# Reading a nanobody's interface with XerC

Our starting design is a 119-residue nanobody that sits against a mostly helical face of the core-binding domain of XerC, a tyrosine recombinase from Vibrio parahaemolyticus serotype O3:K6.

Target sequence: NSLQKPLERFYEFLRSEKGLSLHTQRNYKQQLETMAQHLAEMGLKDWSQVDAGWVRQLAGKGMREGMKASSLATRLSSLRSFFDFLI

Starting design: QVQLQESGGGLVQPGGSLRLSCAASGFTFSSYVMYWVRQAPEKGLEWVSTIDYDGSTTYYKDSVKGRFTVSRDNAKNTLYLQMNSLKPEDAAQYYCATIDSSEEFRVYRGQGTQVTVSS

Modelled complex:
């Protein structure tokens, strides 16, 4: 799964971050693994095939659908952090 | 409820063309990134193309670049795939799909339309 290696590098990066709790690291991992699983099931092989529009869609849809603010914030933080890491 | 209905498949000779359509309903189509994926018998799903929510950015699997064109008409809630210079390896069931990241990245996919390429 060519999506997994960048995720594992990101998780190593998170473990080295000062001030990032284990709870937050676990939540980030859960969100990103779920996303990667669905992308792989659709046949996506590389993170360059993933459009930033998903991030915009999440922010808009979450607010419109009444998603809890804390859940939205955590999901947005994990996505932004990961995609920033990939740059 | 989310519904995606593909159409436009059929039998075509190598080098021929087909235009696939995907009619969407039950969600705000213009807020979703859309995908074309395909599946040949006894193979896994294969990503073909991605188009962002307003159509301004498109992506293609390398083997279809220059031959396939994805587009969308948000006023008609319709996604398209123009397939030119079709090859036997393009034969597959084609699906339009989207992912709702706010629902744990739930995948919505239609029932597909069959593309058959044979001489």
């Amino acid at each position: 799964n060519s999506l997994q290696k960048p995720l594992e590098r990101f998780y190593e990066f998170l473990r080295s971050e000062k001030g990032l709790s284990l709870h937050t690291q676990r939540n980030y991992k859960q969100q990103l693994e779920t996303m990667a699983q669905h992308l792989a099931e659709m046949g996506l092989k590389d993170w360059s095939q993933v459009d930033a529009g998903w991030v915009r869609q999440l922010a808009g849809k979450g607010m419109r659908e009444g998603m809890k603010a804390s859940s939205l914030a955590t999901r947005l933080s994990s996505l932004r952090s990961f995609f920033d890491f990939l740059i | 409820q989310v519904q995606l209905q593909e159409s436009g498949g059929g039998l075509v000779q190598p080098g021929g063309s087909l235009r696939l359509s995907c009619a969407a309903s039950g969600f705000t189509f213009s807020s979703y990134v859309m995908y074309w994926v395909r599946q040949a018998p006894e193979k896994g799903l294969e990503w073909v193309s991605t188009i962002d929510y307003d159509g301004s950015t498109t992506y293609y699997k390398d083997s279809v670049k220059g031959r396939f064109t994805v587009s969308r008409d948000n006023a008609k809630n319709t996604l398209y795939l123009q397939m030119n210079s079709l090859k036997p390896e393009d034969a597959a069931q084609y699906y339009c799909a989207t992912i709702d990241s706010s629902e744990e990245f739930r995948v919505y996919r239609g029932q597909g339309t069959q593309v058959t390429v044979s001489s």

Numbering runs sequentially along each chain, without an antibody scheme. The binder's CDR1 and CDR2 loops meet the target around Asp51, Trp54 and Arg56, its framework rests on Met42 and Leu44, and its CDR3 reaches from His38 across to Lys61 and Arg75. All the structures and binding outcomes here are computed, and none is measured.

## Round 1: p.Tyr35Val

Would p.Tyr35Val change how tightly the starting design holds the target?

Prediction: Yes, it binds far more weakly. In CDR1, Tyr35 lies against target Met42 and Trp54 and hydrogen-bonds to the latter. With valine, no reliable binding position emerges, perhaps because it has neither the reach nor the hydroxyl.

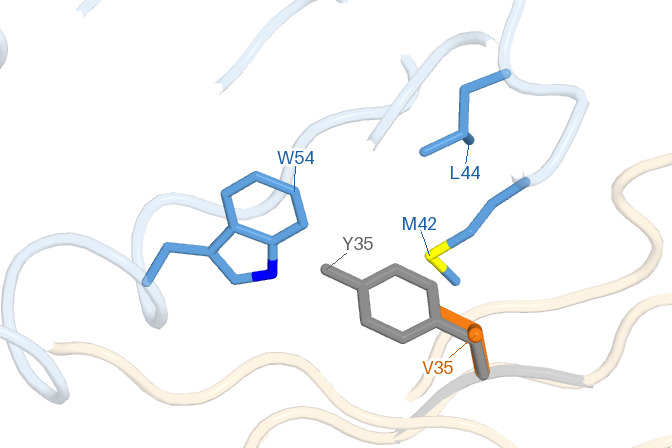
p.Tyr35Val laid onto the earlier pose, with the old side chain gray, the new one orange, and target Met42, Leu44 and Trp54 blue. In every panel, a dashed line is a polar contact in that particular model; the description keeps to bonds found in a majority of the models.

## Round 2: p.Val33Asp

Does p.Val33Asp compromise binding?

Prediction: Yes, severely. Val33 in CDR1 nestles against target Asp51, Gly53 and Trp54, whereas the variant cannot be placed with confidence. Aspartate probably suffers from being buried beside another negative charge.

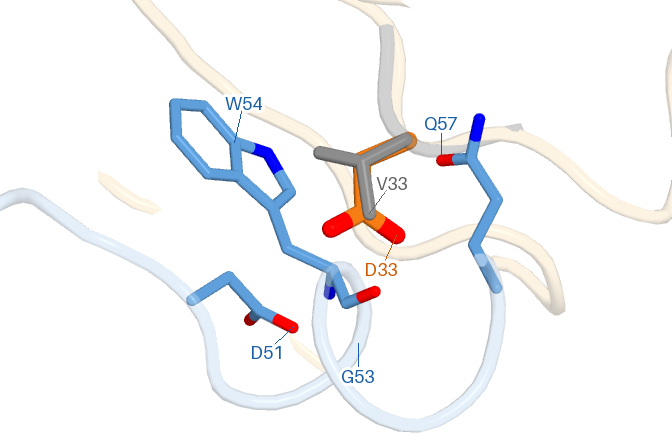
p.Val33Asp overlaid on the earlier pose, beside target Asp51, Gly53 and Trp54.

## Round 3: p.Tyr53Phe/p.Ser101Arg

Is p.Tyr53Phe/p.Ser101Arg likely to gain or lose affinity?

Prediction: Likely to lose it. Tyr53 in CDR2 touches and hydrogen-bonds to target Arg56, while Ser101 in CDR3 bonds through its backbone to target Arg75. The variant's placement is uncertain. The missing hydroxyl or the added positive charge near Arg75 could be responsible, but we cannot separate them.

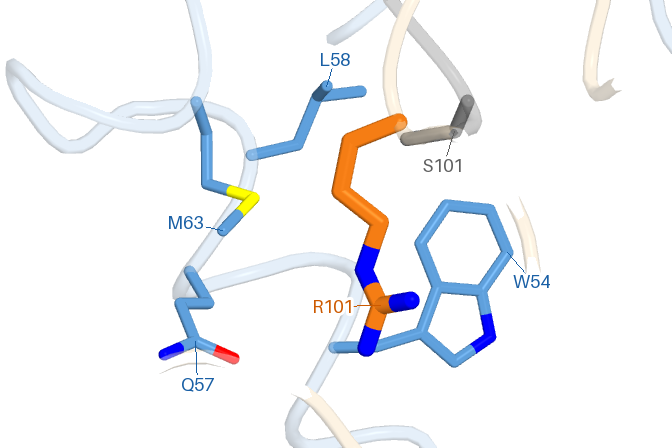
p.Ser101Arg with target Trp54, Gln57, Leu58 and Met63.

## Round 4: p.Ser31Asn/p.Ser101Ile

Would p.Ser31Asn/p.Ser101Ile outcompete the starting design?

Prediction: Yes, plausibly, and it becomes the running best. In CDR1, Ser31 only grazes target Gln57, whereas Asn31 contacts and hydrogen-bonds to target Arg56. Ile101 keeps the backbone bond to target Arg75, adds one to Gln57, and packs against Trp54, Gln57 and Leu79.

Elsewhere, the binder picks up target Met63, though its Tyr53 loses the hydrogen bond to Arg56. The new polar contacts and the hydrophobic burial may both help, so the credit belongs to the pair.

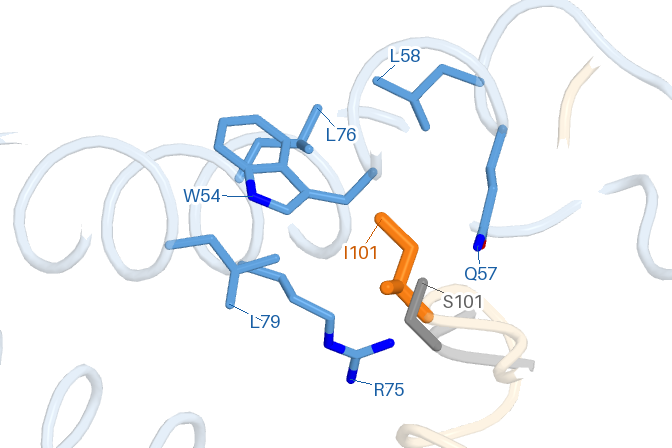
p.Ser101Ile among target Trp54, Gln57, Arg75 and Leu79.

## Round 5: p.Asp100Glu

Would p.Asp100Glu bind any differently from the running best?

Prediction: Yes, more weakly. Asp100 in CDR3 rests on target Met63, but glutamate finds no lasting partner. Binder Val2 and Phe27 also leave Met63, although some hydrogen bonds return elsewhere. Since the charge is unchanged, the extra length is the likely problem.

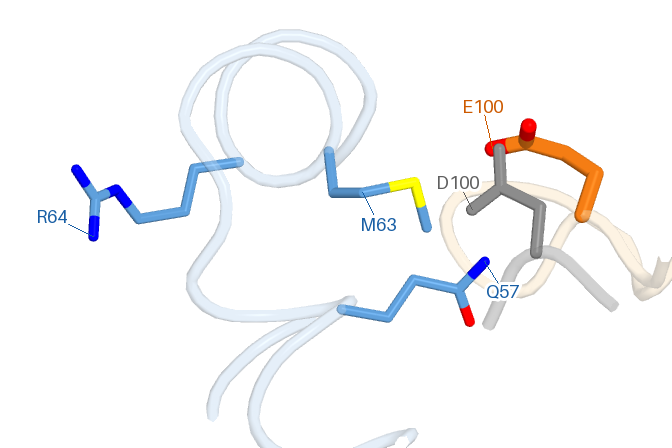
p.Asp100Glu near target Gln57, Met63 and Arg64.

## Round 6: p.Tyr53Leu

Does binding suffer with p.Tyr53Leu?

Prediction: No, it stays about the same. Tyrosine leans on target Arg56, while leucine meets Trp54 and Gln57 instead. Binder Asn31 loses its hold on Arg56 and Ile101 gains target Leu58, so the changes may cancel. The running best keeps Tyr53.

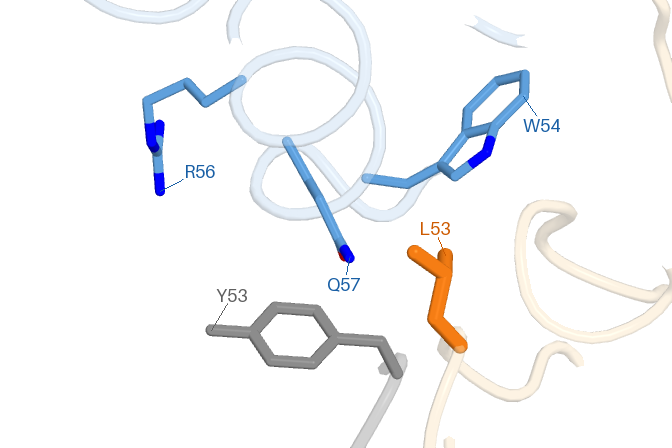
p.Tyr53Leu with target Trp54, Arg56 and Gln57.

## Round 7: p.Ser30Thr

Should we expect p.Ser30Thr to gain or lose affinity?

Prediction: Neither; affinity probably holds. Both residues merely brush target Arg56 from CDR1, so the added methyl group seems to have little to act on. Ser30 stays.

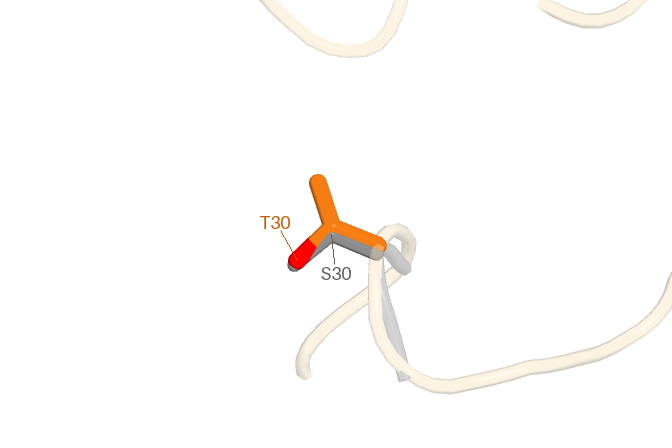
p.Ser30Thr, with no target residue near enough to draw.

## Round 8: p.Ile99Leu/p.Ile101Leu

Would p.Ile99Leu/p.Ile101Leu beat the running best to the target?

Prediction: Plausibly not; they look evenly matched. In CDR3, Leu99 retains the packing against target Leu39 and Met42, while Leu101 keeps target Trp54 and Gln57 and trades Leu79 for Leu58. The backbone hydrogen bonds survive. Similar hydrophobic bulk apparently does a similar job, and neither swap is carried forward.

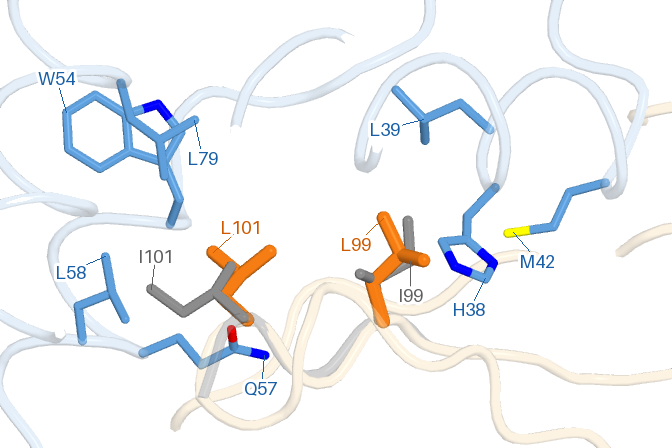
p.Ile99Leu/p.Ile101Leu among target Leu39, Met42, Trp54, Leu58 and Leu79.

## Round 9: p.Ile99Tyr

Would p.Ile99Tyr alter the strength of binding?

Prediction: Yes, it binds far more strongly and becomes the running best. Tyr99 preserves isoleucine's contacts with target Leu39 and Met42 and its backbone bond to Gln57, and also reaches Met35 and Trp54. The ring probably fills this hydrophobic patch more completely.

The binder gives up contacts with target Met63, but its Asn31 gains a backbone-to-backbone bond with Gln57, its Tyr32 bonds to Lys61, and its Ala97 meets Met42.

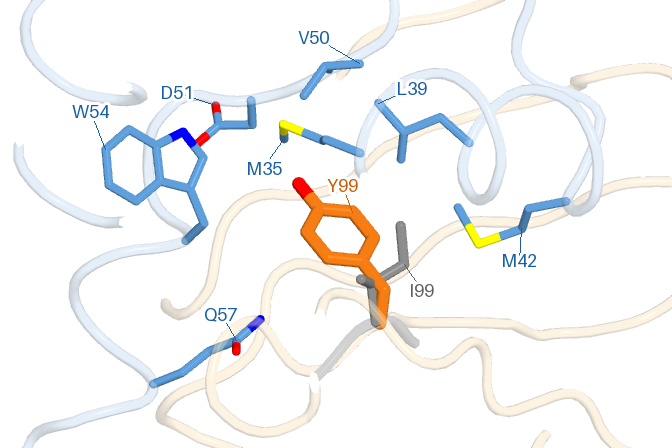
p.Ile99Tyr with target Met35, Leu39, Met42 and Trp54.

## Round 10: p.Ser102Thr/p.Phe105Met

Does p.Ser102Thr/p.Phe105Met compromise binding?

Prediction: Yes, badly. In CDR3, Phe105 spans target Thr34, Met35, His38, Arg75 and Leu79. Methionine packs against only Thr34 and Arg75, with a backbone bond to His38. Thr102 replaces serine's hydrogen bond to target Lys61 with packing and adds a backbone bond to Arg75. Losing the broad ring is a plausible cause, but neither swap is tested alone.

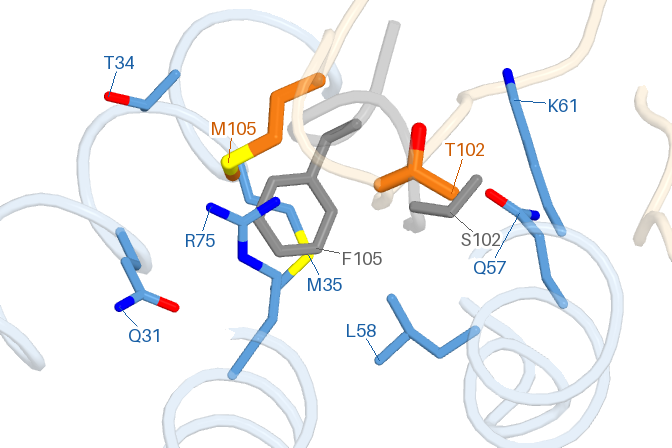
p.Ser102Thr/p.Phe105Met near target Thr34, Met35, Lys61 and Arg75.

## Round 11: p.Tyr99Arg

Is affinity likely to rise or fall with p.Tyr99Arg?

Prediction: Likely to fall steeply. Tyr99 sits among target Met35, Leu39, Met42 and Trp54, and the arginine variant has no dependable fit. Arginine is long enough, but its charge presumably sits poorly among these nonpolar neighbors.

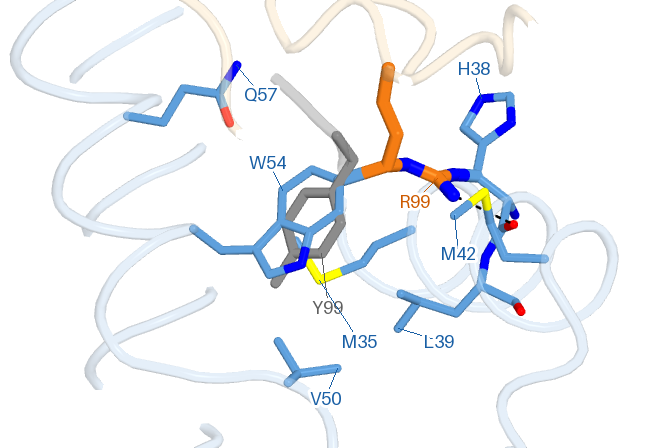
p.Tyr99Arg among target Met35, Leu39, Met42 and Trp54.

## Round 12: p.Glu104Asp

Would p.Glu104Asp outcompete the running best?

Prediction: Probably not; the two look level. Either acid at this CDR3 position forms a salt bridge with target Arg75, which suggests that the pairing tolerates a shorter side chain. Glu104 stays.

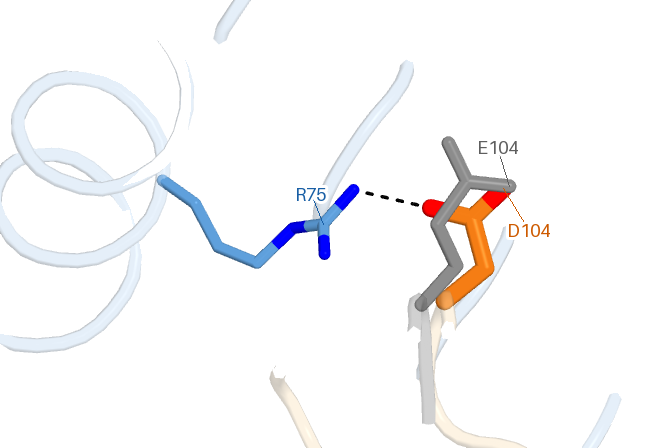
p.Glu104Asp beside target Arg75.

## Round 13: p.Ile101Gly

Would p.Ile101Gly make any difference to binding?

Prediction: Yes, it weakens greatly. In the running best, Ile101 presses against target Trp54, Gln57 and Leu58, with backbone bonds to Gln57 and Arg75. Glycine leaves the complex poorly defined, probably because it removes that packing and loosens the loop.

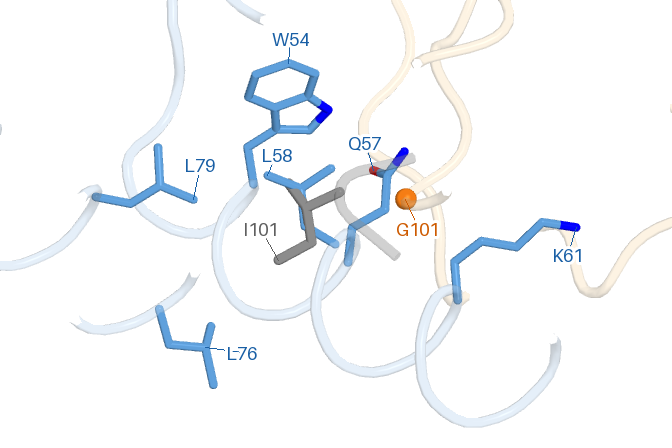
p.Ile101Gly with target Trp54, Gln57 and Leu58.

## Round 14: p.Tyr99Glu/p.Ile101Leu

Is binding impaired by p.Tyr99Glu/p.Ile101Leu?

Prediction: Yes, heavily. Tyr99 and Ile101 both cover hydrophobic surface around target Trp54, and the variant settles into no convincing arrangement. Leu101 is tolerated as part of round 8, so burying glutamate is the likelier cause, though this pair cannot prove it.

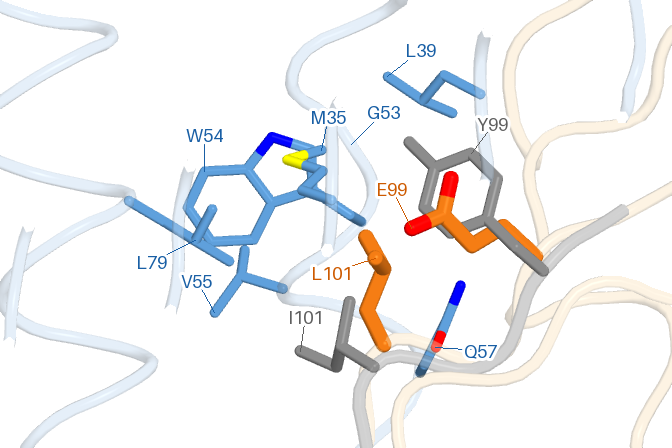
p.Tyr99Glu/p.Ile101Leu overlaid on the earlier pose, with target Met35, Leu39, Trp54 and Leu79.

## Round 15: p.Tyr99Asp

Does p.Tyr99Asp stand to gain or lose affinity?

Prediction: It is likely to lose a great deal. Tyrosine reaches from target Met35 to Trp54, while aspartate yields no trustworthy complex. Being short and charged, it probably leaves the patch unfilled and is costly to remove from water.

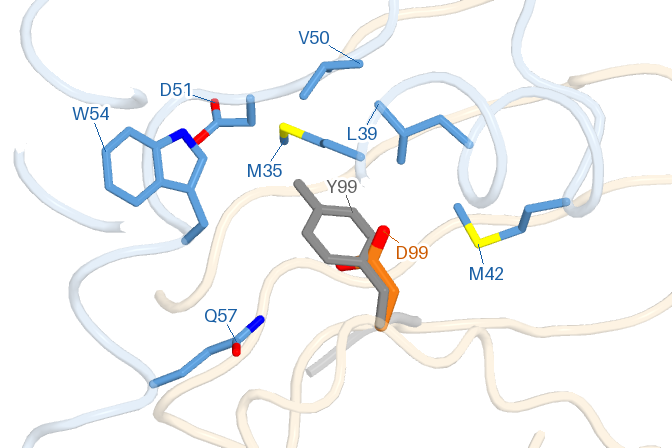
p.Tyr99Asp laid onto the earlier pose, with target Met35, Leu39, Met42 and Trp54.

## Round 16: p.Asp100Tyr

Would p.Asp100Tyr outcompete the running best?

Prediction: No, it would plausibly lose by a wide margin. Asp100 now forms a salt bridge with target Lys61, and with tyrosine the binder's position becomes doubtful. The swap removes the charge and may crowd the loop. Together with round 5, this suggests a preference for a short acid.

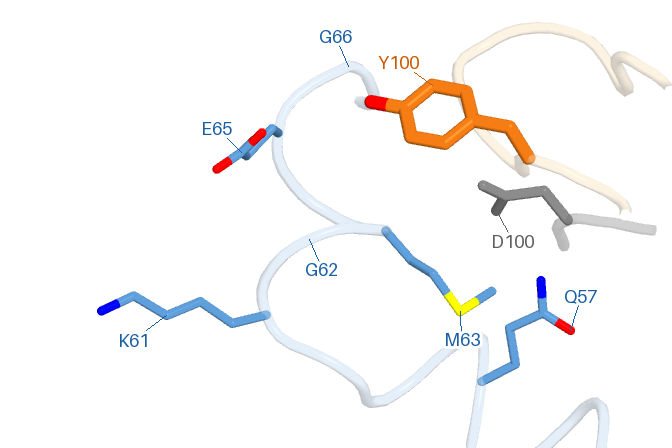
p.Asp100Tyr near target Gln57, Lys61 and Met63.

## What does this target want from a binder?

The best design overall comes from round 9. It carries p.Ser31Asn/p.Ile99Tyr/p.Ser101Ile, has a confidently modelled interface, and is predicted to bind far better than the start.

Final design: QVQLQESGGGLVQPGGSLRLSCAASGFTFSNYVMYWVRQAPEKGLEWVSTIDYDGSTTYYKDSVKGRFTVSRDNAKNTLYLQMNSLKPEDAAQYYCATYDISEEFRVYRGQGTQVTVSS

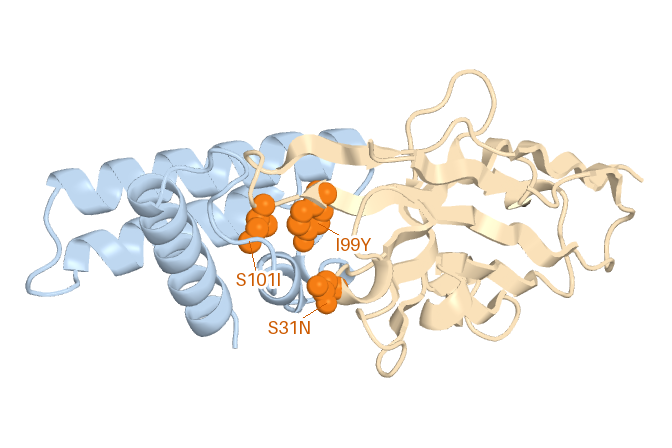
The whole final complex, with the target pale blue, the binder pale orange, and side chains that differ from the start as orange spheres.

The predictions favor a CDR3 that covers the target's hydrophobic helical face. That means tyrosine at binder position 99 against target Met35, Leu39, Met42 and Trp54, a branched hydrophobic residue such as isoleucine at 101, and probably phenylalanine at 105. In CDR1, they favor keeping Val33 and Tyr35.

Around this core, the favored design matches polar partners: binder Asp100 with target Lys61, either acid at binder position 104 with target Arg75, and binder Asn31 with target Arg56, although Asn31's own contribution is not isolated. Binder positions 30 and 53 appear to allow some latitude.

In the binder, the predictions argue against either charge at 99, glycine at 101, a larger side chain at 100, shrinking Tyr35 to valine, and an acid at 33 facing the target's Asp51.